Designing a minibinder for an SRPBCC family protein

Proline, whose side chain curls back onto its own backbone to form a small nonpolar ring, is the most distinctive residue of this site. It recurs through the strands and loops that face the binder. The target is an SRPBCC family protein from the Terrabacteria group, possibly a single domain of it, and the binder is a three-helix design of 81 residues.

Target sequence: MSTSESAVISVTIDAPFAKVAADLADPYTHSEWATEFIAGPAIAGPEEGTVIVPVPAMGGPTRYKVDADIQRGIIDLYLAPGDAPFGPPLPVRLVTNGDGVDVLWVLGRNEMMDDAAWSGAQASMARELEGLKARHEV

Starting binder: MTLEEYADAVVAWQRERYKDVLSEEELDLLERFIRASFEYGEAKAKGEKSPDFEKEEKEYNELYKEKISSISEWLEALRKQ

In silico complex, binder last:
């Protein structure tokens, strides 16, 4: 049986749903707010729709693509180190909240994370989502 | 671009981003974290024993919480003008 511990980290953003969704769908912008996870700007990747981002947690150069249905608030993120195949997506879901939007980010715990690492990953994601909120609430 | 050249570029980007917030010693810590992560990734890709960078990661996380988060809040306030 392979079901891992998971958590949903969320933020409420007082900004238009479509604006936030479009930003999340564009992997070239994520280094501006996901500053703990992504250590530098995206560059063009080896395949159409894929970029390379530097992700220290994944050992540096990481292939990154975003598969999005903006109107439905479905943002599926795919990361793979080096030449490795993409695994299952990292799901992000956007939900209308009045004139704004809730962003729901699902984190999974891998087998290498002890309790401190798992707690740290959740706290890091929460800080980065506050950065995403700040980016849009002008 | 070689892996070393890419790591150099990432380090340069990080140093520039935080030059007005972090001391030179703290920027060196950030550089060590980045380079350790790239070394880990290279060894793993080759099927070799990967070096551990947990110490560097922990030090980076503390630095981020103490200093980098504060500048992000300041930039947020500036954007709202």
């Amino acid at each position: 049986m392979s079901t891992s511990e998971s958590a949903v980290i969320s933020v409420t953003i007082d900004a238009p749903f479509a604006k936030v969704a479009a930003d999340l769908a564009d992997p070239y912008t994520h280094s501006e707010w996901a500053t703990e996870f992504i250590a530098g700007p995206a560059i063009a990747g080896p395949e159409e729709g894929t970029v390379i981002v530097p992700v220290p947690a994944m050992g540096g150069p990481t292939r990154y693509k975003v598969d999005a249905d903006i109107q439905r608030g479905i943002i599926d993120l795919y990361l793979a180190p080096g030449d490795a195949p993409f695994g299952p997506p990292l799901p992000v879901r956007l939900v209308t909240n009045g004139d704004g939007v809730d962003v729901l980010w699902v984190l999974g715990r891998n087998e290498m994370m002890d309790d401190a690492a798992w707690s740290g990953a959740q706290a890091s994601m929460a800080r980065e989502l506050e950065g995403l909120k700040a980016r849009h609430e002008v | 671009m070689t892996l070393e050249e890419y790591a150099d570029a990432v380090v340069a980007w990080q140093r520039e981003r935080y030059k007005d917030v972090l001391s030179e010693e703290e920027l060196d810590l950030l550089e060590r974290f980045i380079r350790a992560s790239f070394e880990y990734g290279e060894a793993k890709a080759k099927g070799e024993k990967s070096p551990d960078f947990e110490k560097e990661e922990k030090e980076y996380n503390e630095l981020y919480k103490e200093k980098i988060s504060s500048i992000s809040e300041w930039l947020e306030a500036l954007r709202k003008q």

All structures, and all verdicts on whether an edit helps, harms or spares binding, come from computation rather than measurement. Each step edits the best design so far, called the template, and is compared with it.

Step 1. Problem: What happens when we change valine 10 to alanine in the binder's first helix? Solution: The design ranks worse, and the template stays. Val10 rests against the target's Ala39 and Pro54, whereas the alanine variant cannot be placed reliably on the target. The two lost methyl groups probably fill the space between those small nonpolar residues.

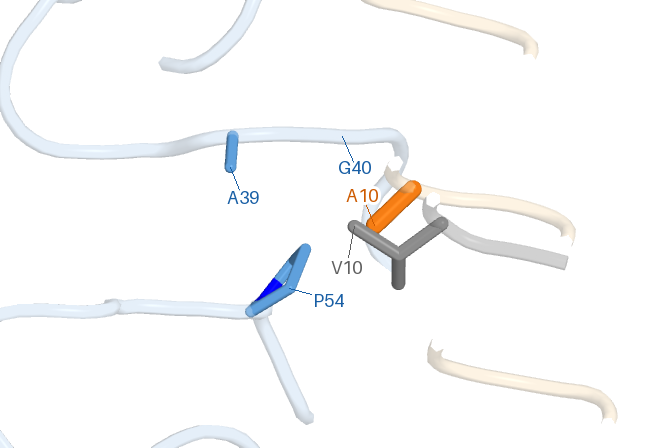
Valine 10 to alanine near the target's Ala39, Gly40 and Pro54, with the old side chain gray, the new one orange and target residues blue. Dashes in these pictures mark polar contacts in a single prediction; the discussion ignores those that don't recur across predictions.

Step 2. Problem: How does the binder fare with glutamine 14 to asparagine in the first helix and arginine 79 to glutamine in the third? Solution: It is predicted to bind more weakly, so neither edit stays. Gln14 hydrogen-bonds to the backbone of the target's Ala39, and Arg79 touches the target's Val138. The variant's position is uncertain. Asparagine may be too short to reach that backbone, but the two effects cannot be separated.

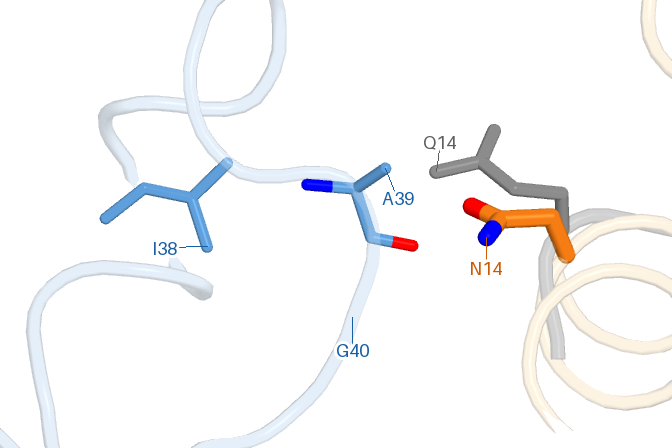
Glutamine 14 to asparagine, overlaid on the template's pose, with the target's Ile38, Ala39 and Gly40.

Step 3. Problem: What follows from leucine 3 to alanine, near the start of the first helix? Solution: The modelled interface deteriorates, and the edit is dropped. Leu3 lies against the target's Pro61; with alanine, no dependable binding arrangement emerges. A lone methyl group presumably leaves the proline ring uncovered.

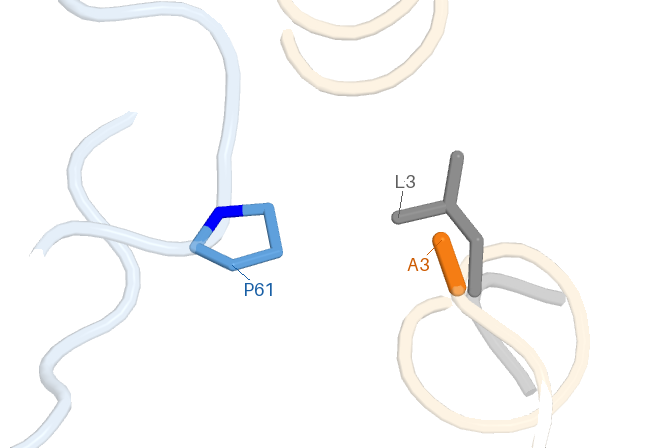
Leucine 3 to alanine, overlaid on the template's pose, with the target's Pro61.

Step 4. Problem: What is the effect of arginine 17 to lysine, late in the first helix? Solution: This variant ranks worse and is set aside. Arg17 leans on Thr35 in a target loop, while the lysine version has no trustworthy placement. Both residues are positive, which suggests that arginine's reach or its flat, hydrogen-bonding tip matters beyond its charge.

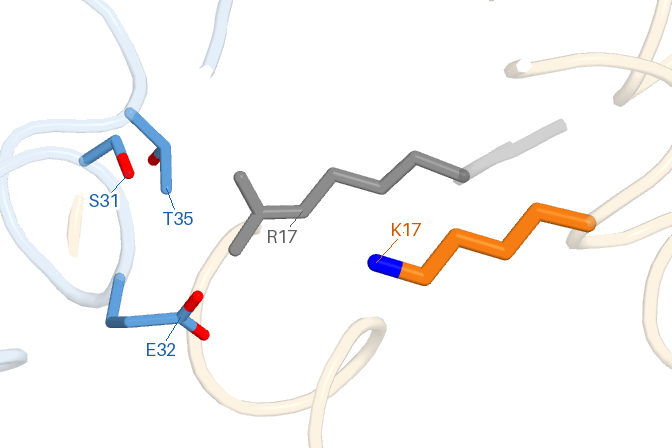
Arginine 17 to lysine, overlaid on the template's pose, with the target's Ser31, Glu32 and Thr35.

Step 5. Problem: What do phenylalanine 38 to methionine in the second helix and glutamate 76 to lysine in the third do together? Solution: Predicted binding becomes far weaker, and we keep the template. Phe38 covers the target's Gly60 and Pro61, and Glu76 touches the target's Ala134. The variant docks without any certainty. Trading a flat ring for a flexible chain could be responsible, as could reversing a charge.

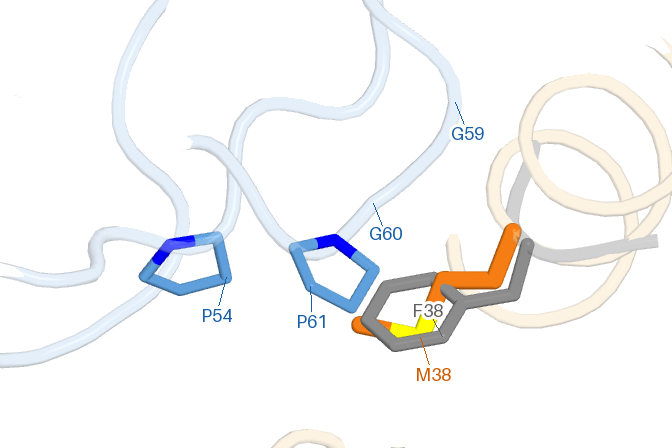
Phenylalanine 38 to methionine, overlaid on the template's pose, with the target's Pro54, Gly59, Gly60 and Pro61.

Step 6. Problem: How does serine 37 to leucine, in the second helix, affect the design? Solution: The result ranks worse and is discarded. Ser37 sits against Pro56 in a target loop, and with leucine the binder's location becomes doubtful. Although leucine suits proline chemically, the gap here may only admit a small side chain.

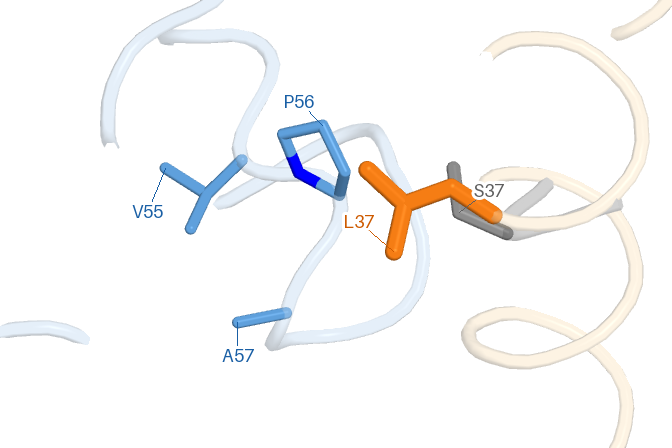
Serine 37 to leucine, overlaid on the template's pose, with the target's Val55, Pro56 and Ala57.

Step 7. Problem: What comes of tyrosine 6 to tryptophan in the first helix? Solution: The modelled interface deteriorates sharply, so tyrosine stays. Tyr6 nestles among the target's strand residues Ile52, Pro54 and Pro61, but the tryptophan variant finds no convincing fit. The larger double ring probably crowds a spot shaped for a single one.

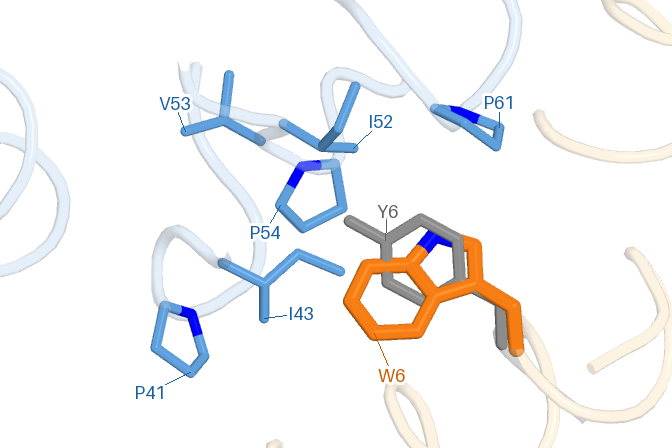
Tyrosine 6 to tryptophan, overlaid on the template's pose, with the target's Pro41, Ile43, Ile52, Val53, Pro54 and Pro61.

Step 8. Problem: Where do we stand after leucine 22 to phenylalanine, in a binder loop, and arginine 79 to leucine, in the third helix? Solution: The design is predicted to bind more tightly and becomes the template, with both edits. Position 22 makes no lasting target contact before or after. Position 79 leaves the target's Val138 for Gly131 and Arg135. Elsewhere, the binder's Ile34 meets the target's Pro56, and its Ile68 meets Arg127. Leucine may suit the nonpolar stem of Arg135 better than another positive residue would, and Phe22 may steady the binder's fold, but neither edit can be credited alone.

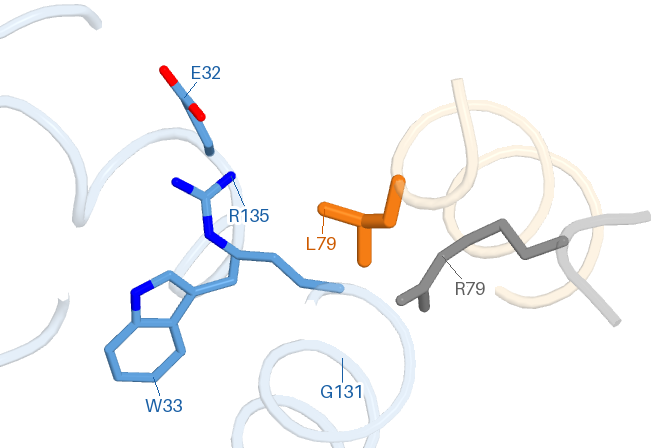
Arginine 79 to leucine, with the old binder overlaid on the new pose, beside the target's Glu32, Trp33, Gly131 and Arg135.

Step 9. Problem: What does isoleucine 68 to phenylalanine do in the third helix? Solution: The ranking is about the same, and the template is retained. Ile68 rests on the target's Arg127, whereas Phe68 has no consistent partner. The binder also loses Ile34's contact with the target's Pro56 and a hydrogen bond from Tyr64 to the target's Glu36. These contacts seem dispensable, or their loss is offset in some unseen way.

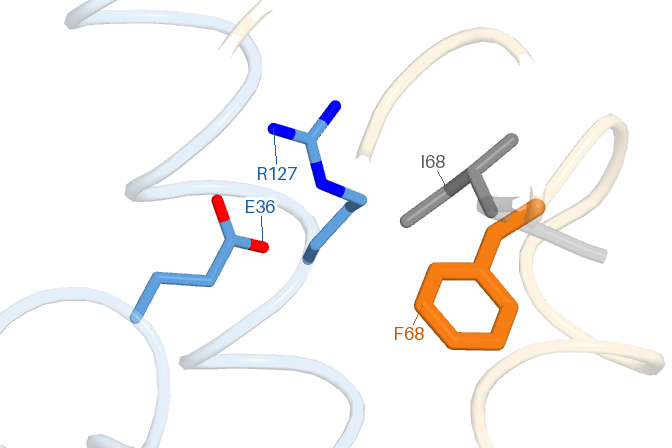
Isoleucine 68 to phenylalanine, with the target's Glu36 and Arg127.

Step 10. Problem: How does the binder respond to glutamine 14 to lysine in the first helix with phenylalanine 38 to asparagine in the second? Solution: It ranks far worse, and both edits are dropped. Gln14 bonds to the backbone of the target's Ala39 and Phe38 covers the target's Gly60 and Pro61, while the variant cannot be positioned with confidence. Lysine cannot accept a hydrogen bond as an amide can, and asparagine offers little nonpolar surface. Either could explain the loss.

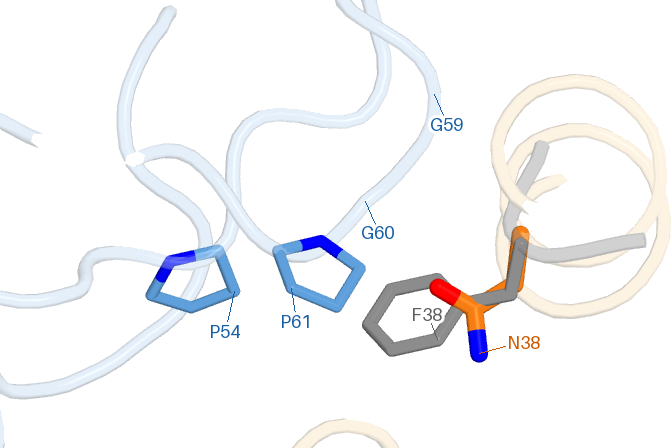
Phenylalanine 38 to asparagine, overlaid on the template's pose, with the target's Pro54, Gly59, Gly60 and Pro61.

Step 11. Problem: What results from phenylalanine 33 to tyrosine in the second helix? Solution: The modelled interface improves, giving a new template. Both rings lie against the target's Pro56, and no hydrogen bond to the target appears for the added hydroxyl. The binder's Phe53 gains contact with the target's Ala57, while its Ile34 leaves Pro56. A small resettling around this target loop may be the benefit, though the contacts do not establish it.

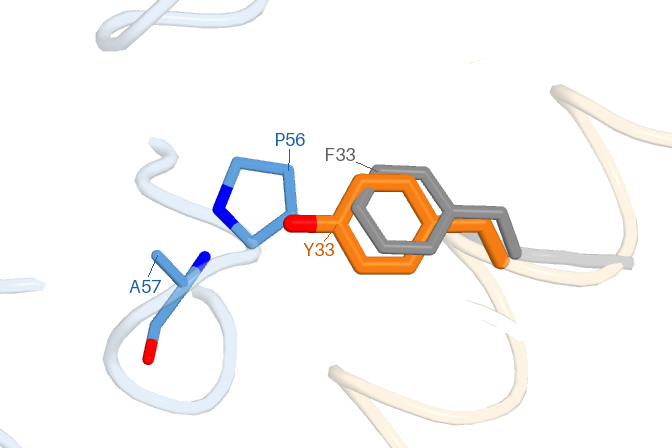
Phenylalanine 33 to tyrosine, with the target's Pro56 and Ala57.

Step 12. Problem: What happens with arginine 17 to histidine in the first helix? Solution: The design is predicted to bind far more weakly, so arginine remains. In this template Arg17 hydrogen-bonds to the backbone of the target's Ser31, whereas His17 makes no stable contact. Histidine is probably too short. Together with the lysine result, this points to a need for both length and arginine's particular tip.

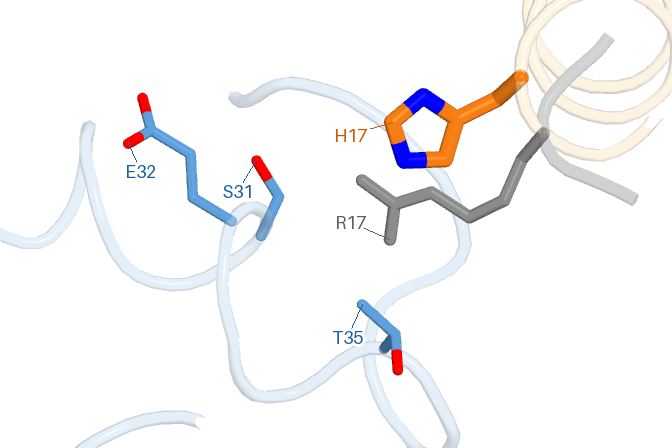
Arginine 17 to histidine, with the target's Ser31, Glu32 and Thr35.

Step 13. Problem: How does phenylalanine 38 to tyrosine, in the second helix, turn out? Solution: It ranks worse and is not kept. Tyr38 covers the target's Gly60 and Pro61 just as Phe38 does. However, the binder's Tyr6 loses the target's Ile43, and its Tyr64 loses the hydrogen bond to Glu36. Accommodating the hydroxyl may nudge the binder out of place. The substitution that helps at position 33 thus costs something here.

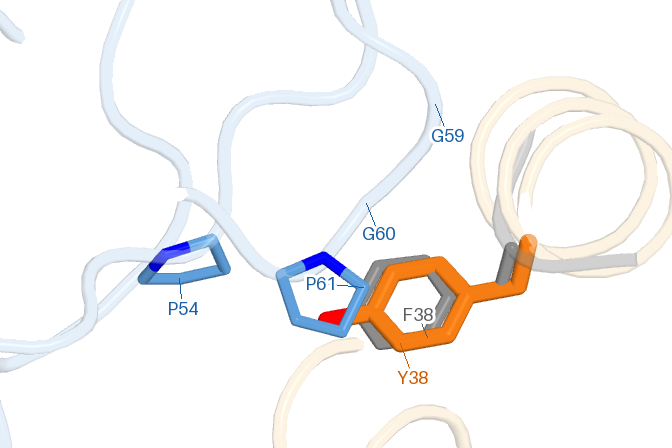
Phenylalanine 38 to tyrosine, with the target's Pro54, Gly59, Gly60 and Pro61.

Step 14. Problem: What is the consequence of glutamine 14 to methionine in the first helix? Solution: The modelled interface deteriorates greatly, and the template stands. Met14 only grazes the target's Ala39, without glutamine's backbone hydrogen bond. The binder's Arg17, Phe53 and Ile68 lose their holds on the target's Ser31, Ala57 and Arg127, respectively. Its Ile34 now meets Ala39, and its Tyr64 and Ile71 meet Arg127. Since methionine is about as long as glutamine, the amide seems to be what holds the binder in register, consistent with the paired edits at this position.

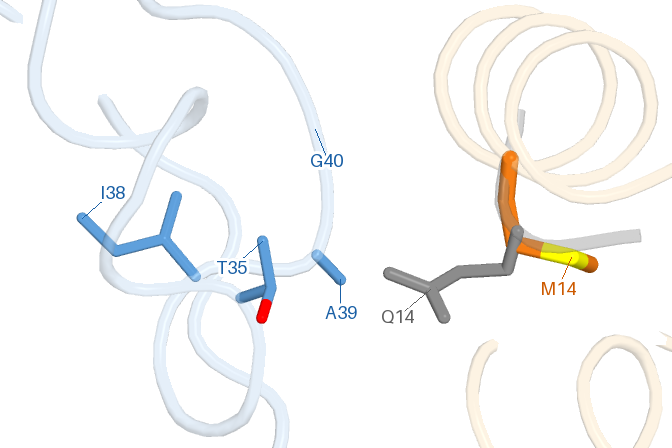
Glutamine 14 to methionine, with the target's Thr35, Ile38, Ala39 and Gly40.

Step 15. Problem: What do we get from alanine 9 to leucine in the first helix? Solution: Predicted binding is tighter, and this design becomes the template. Ala9 has no regular contact with the target, but Leu9 reaches Pro41 in a target loop. The binder's Tyr6 gains hydrogen bonds to the backbone of the target's Pro41 and Ile52, and its Phe38 gains contact with Pro54. Covering the proline with a nonpolar side chain seems to seat the surrounding residues more snugly.

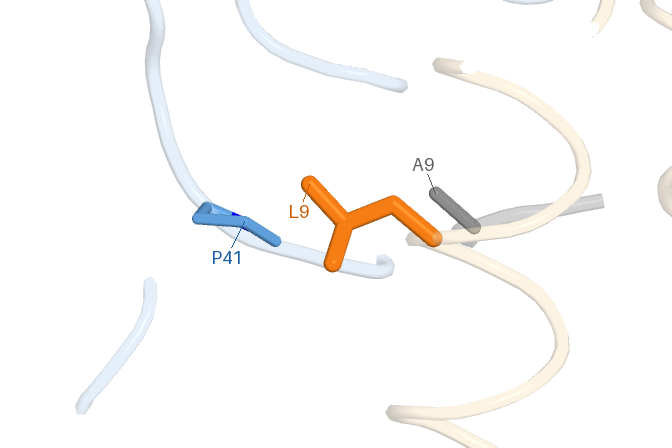
Alanine 9 to leucine, with the target's Pro41.

Step 16. Problem: What difference does serine 72 to glutamate make in the third helix? Solution: Predicted binding is essentially unchanged, and the edit is not adopted. Ser72 just brushes the target's Arg127, whereas Glu72 lies against it and forms a salt bridge. The attraction may only repay the cost of pulling two charged groups away from water.

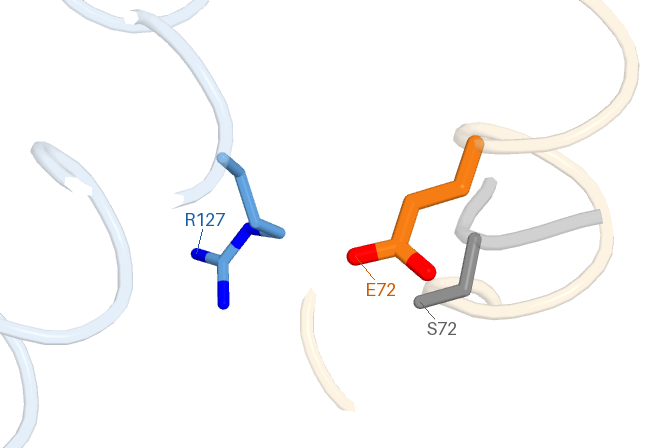
Serine 72 to glutamate, with the target's Arg127.

Step 17. Problem: How does the design fare with leucine 75 to methionine, in the third helix? Solution: It ranks about level with the template, which we keep. Leu75 has no persistent target contact, while the longer Met75 reaches the target's Thr35. That touch may be too light to outweigh the cost of ordering a flexible side chain.

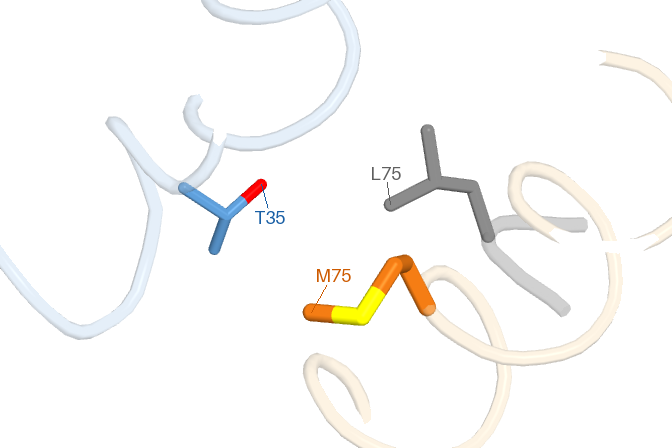
Leucine 75 to methionine, with the old binder overlaid on the new pose, beside the target's Thr35.

Step 18. Problem: What follows from phenylalanine 53 to glutamine, in the loop between the second and third helices? Solution: The variant is predicted to bind more weakly and is dropped. Phe53 spreads across the target's Pro56, Ala57 and Gly59, and Gln53 maintains none of those contacts. A broad ring likely suits this stretch of small residues better than a polar amide does.

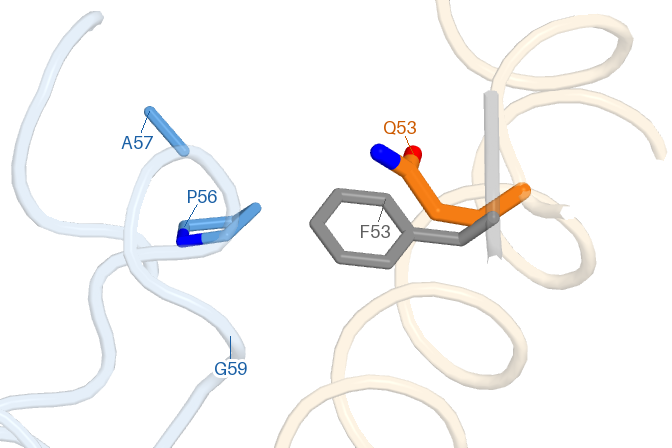
Phenylalanine 53 to glutamine, with the target's Pro56, Ala57 and Gly59.

The best design is the template from step 15. It carries alanine 9 to leucine, leucine 22 to phenylalanine, phenylalanine 33 to tyrosine and arginine 79 to leucine. It ranks far better than the start, and its interface is predicted with confidence, although Leu79 is not among the residues touching the target in this model.

Final binder: MTLEEYADLVVAWQRERYKDVFSEEELDLLERYIRASFEYGEAKAKGEKSPDFEKEEKEYNELYKEKISSISEWLEALLKQ

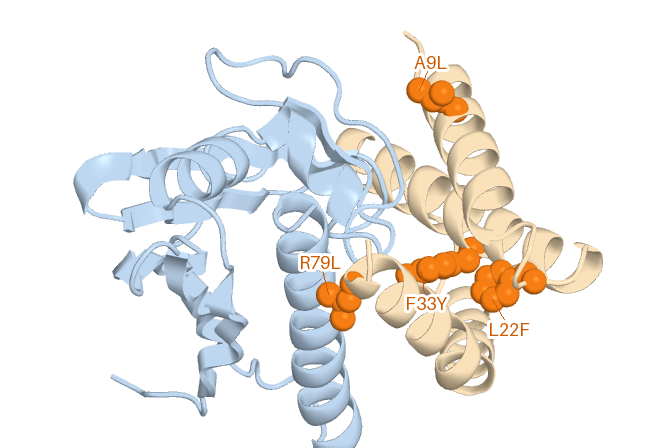
The whole final complex, with the target pale blue, the binder pale orange and side chains that differ from the start as orange spheres.

What, then, does this target want from a binder? The predictions favor well-fitted nonpolar cover for its prolines. In the binder's first helix, that means Leu3 on Pro61, Leu9 on Pro41 and Val10 between Ala39 and Pro54, with Tyr6 setting its ring among Ile52, Pro54 and Pro61 while hydrogen-bonding to the target's backbone. The binder's Trp13 also lies over Ala39 to Pro41, though it is untested. Around the target's stretch from Pro56 to Pro61, the models prefer tyrosine at binder position 33, a small residue at 37, and phenylalanine at 38 and 53.

The favored polar anchors are the binder's Gln14 and Arg17, which reach the backbone of the target's Ala39 and Ser31. The predictions argue against replacing either, trimming positions 3 or 10, enlarging 6 or 37, adding a hydroxyl at 38, or giving up the ring at 53. Single edits at 68, 72 and 75 in the third helix make little computed difference, even when one adds a salt bridge, so the predicted interface appears to rest mainly on the first two helices and Phe53.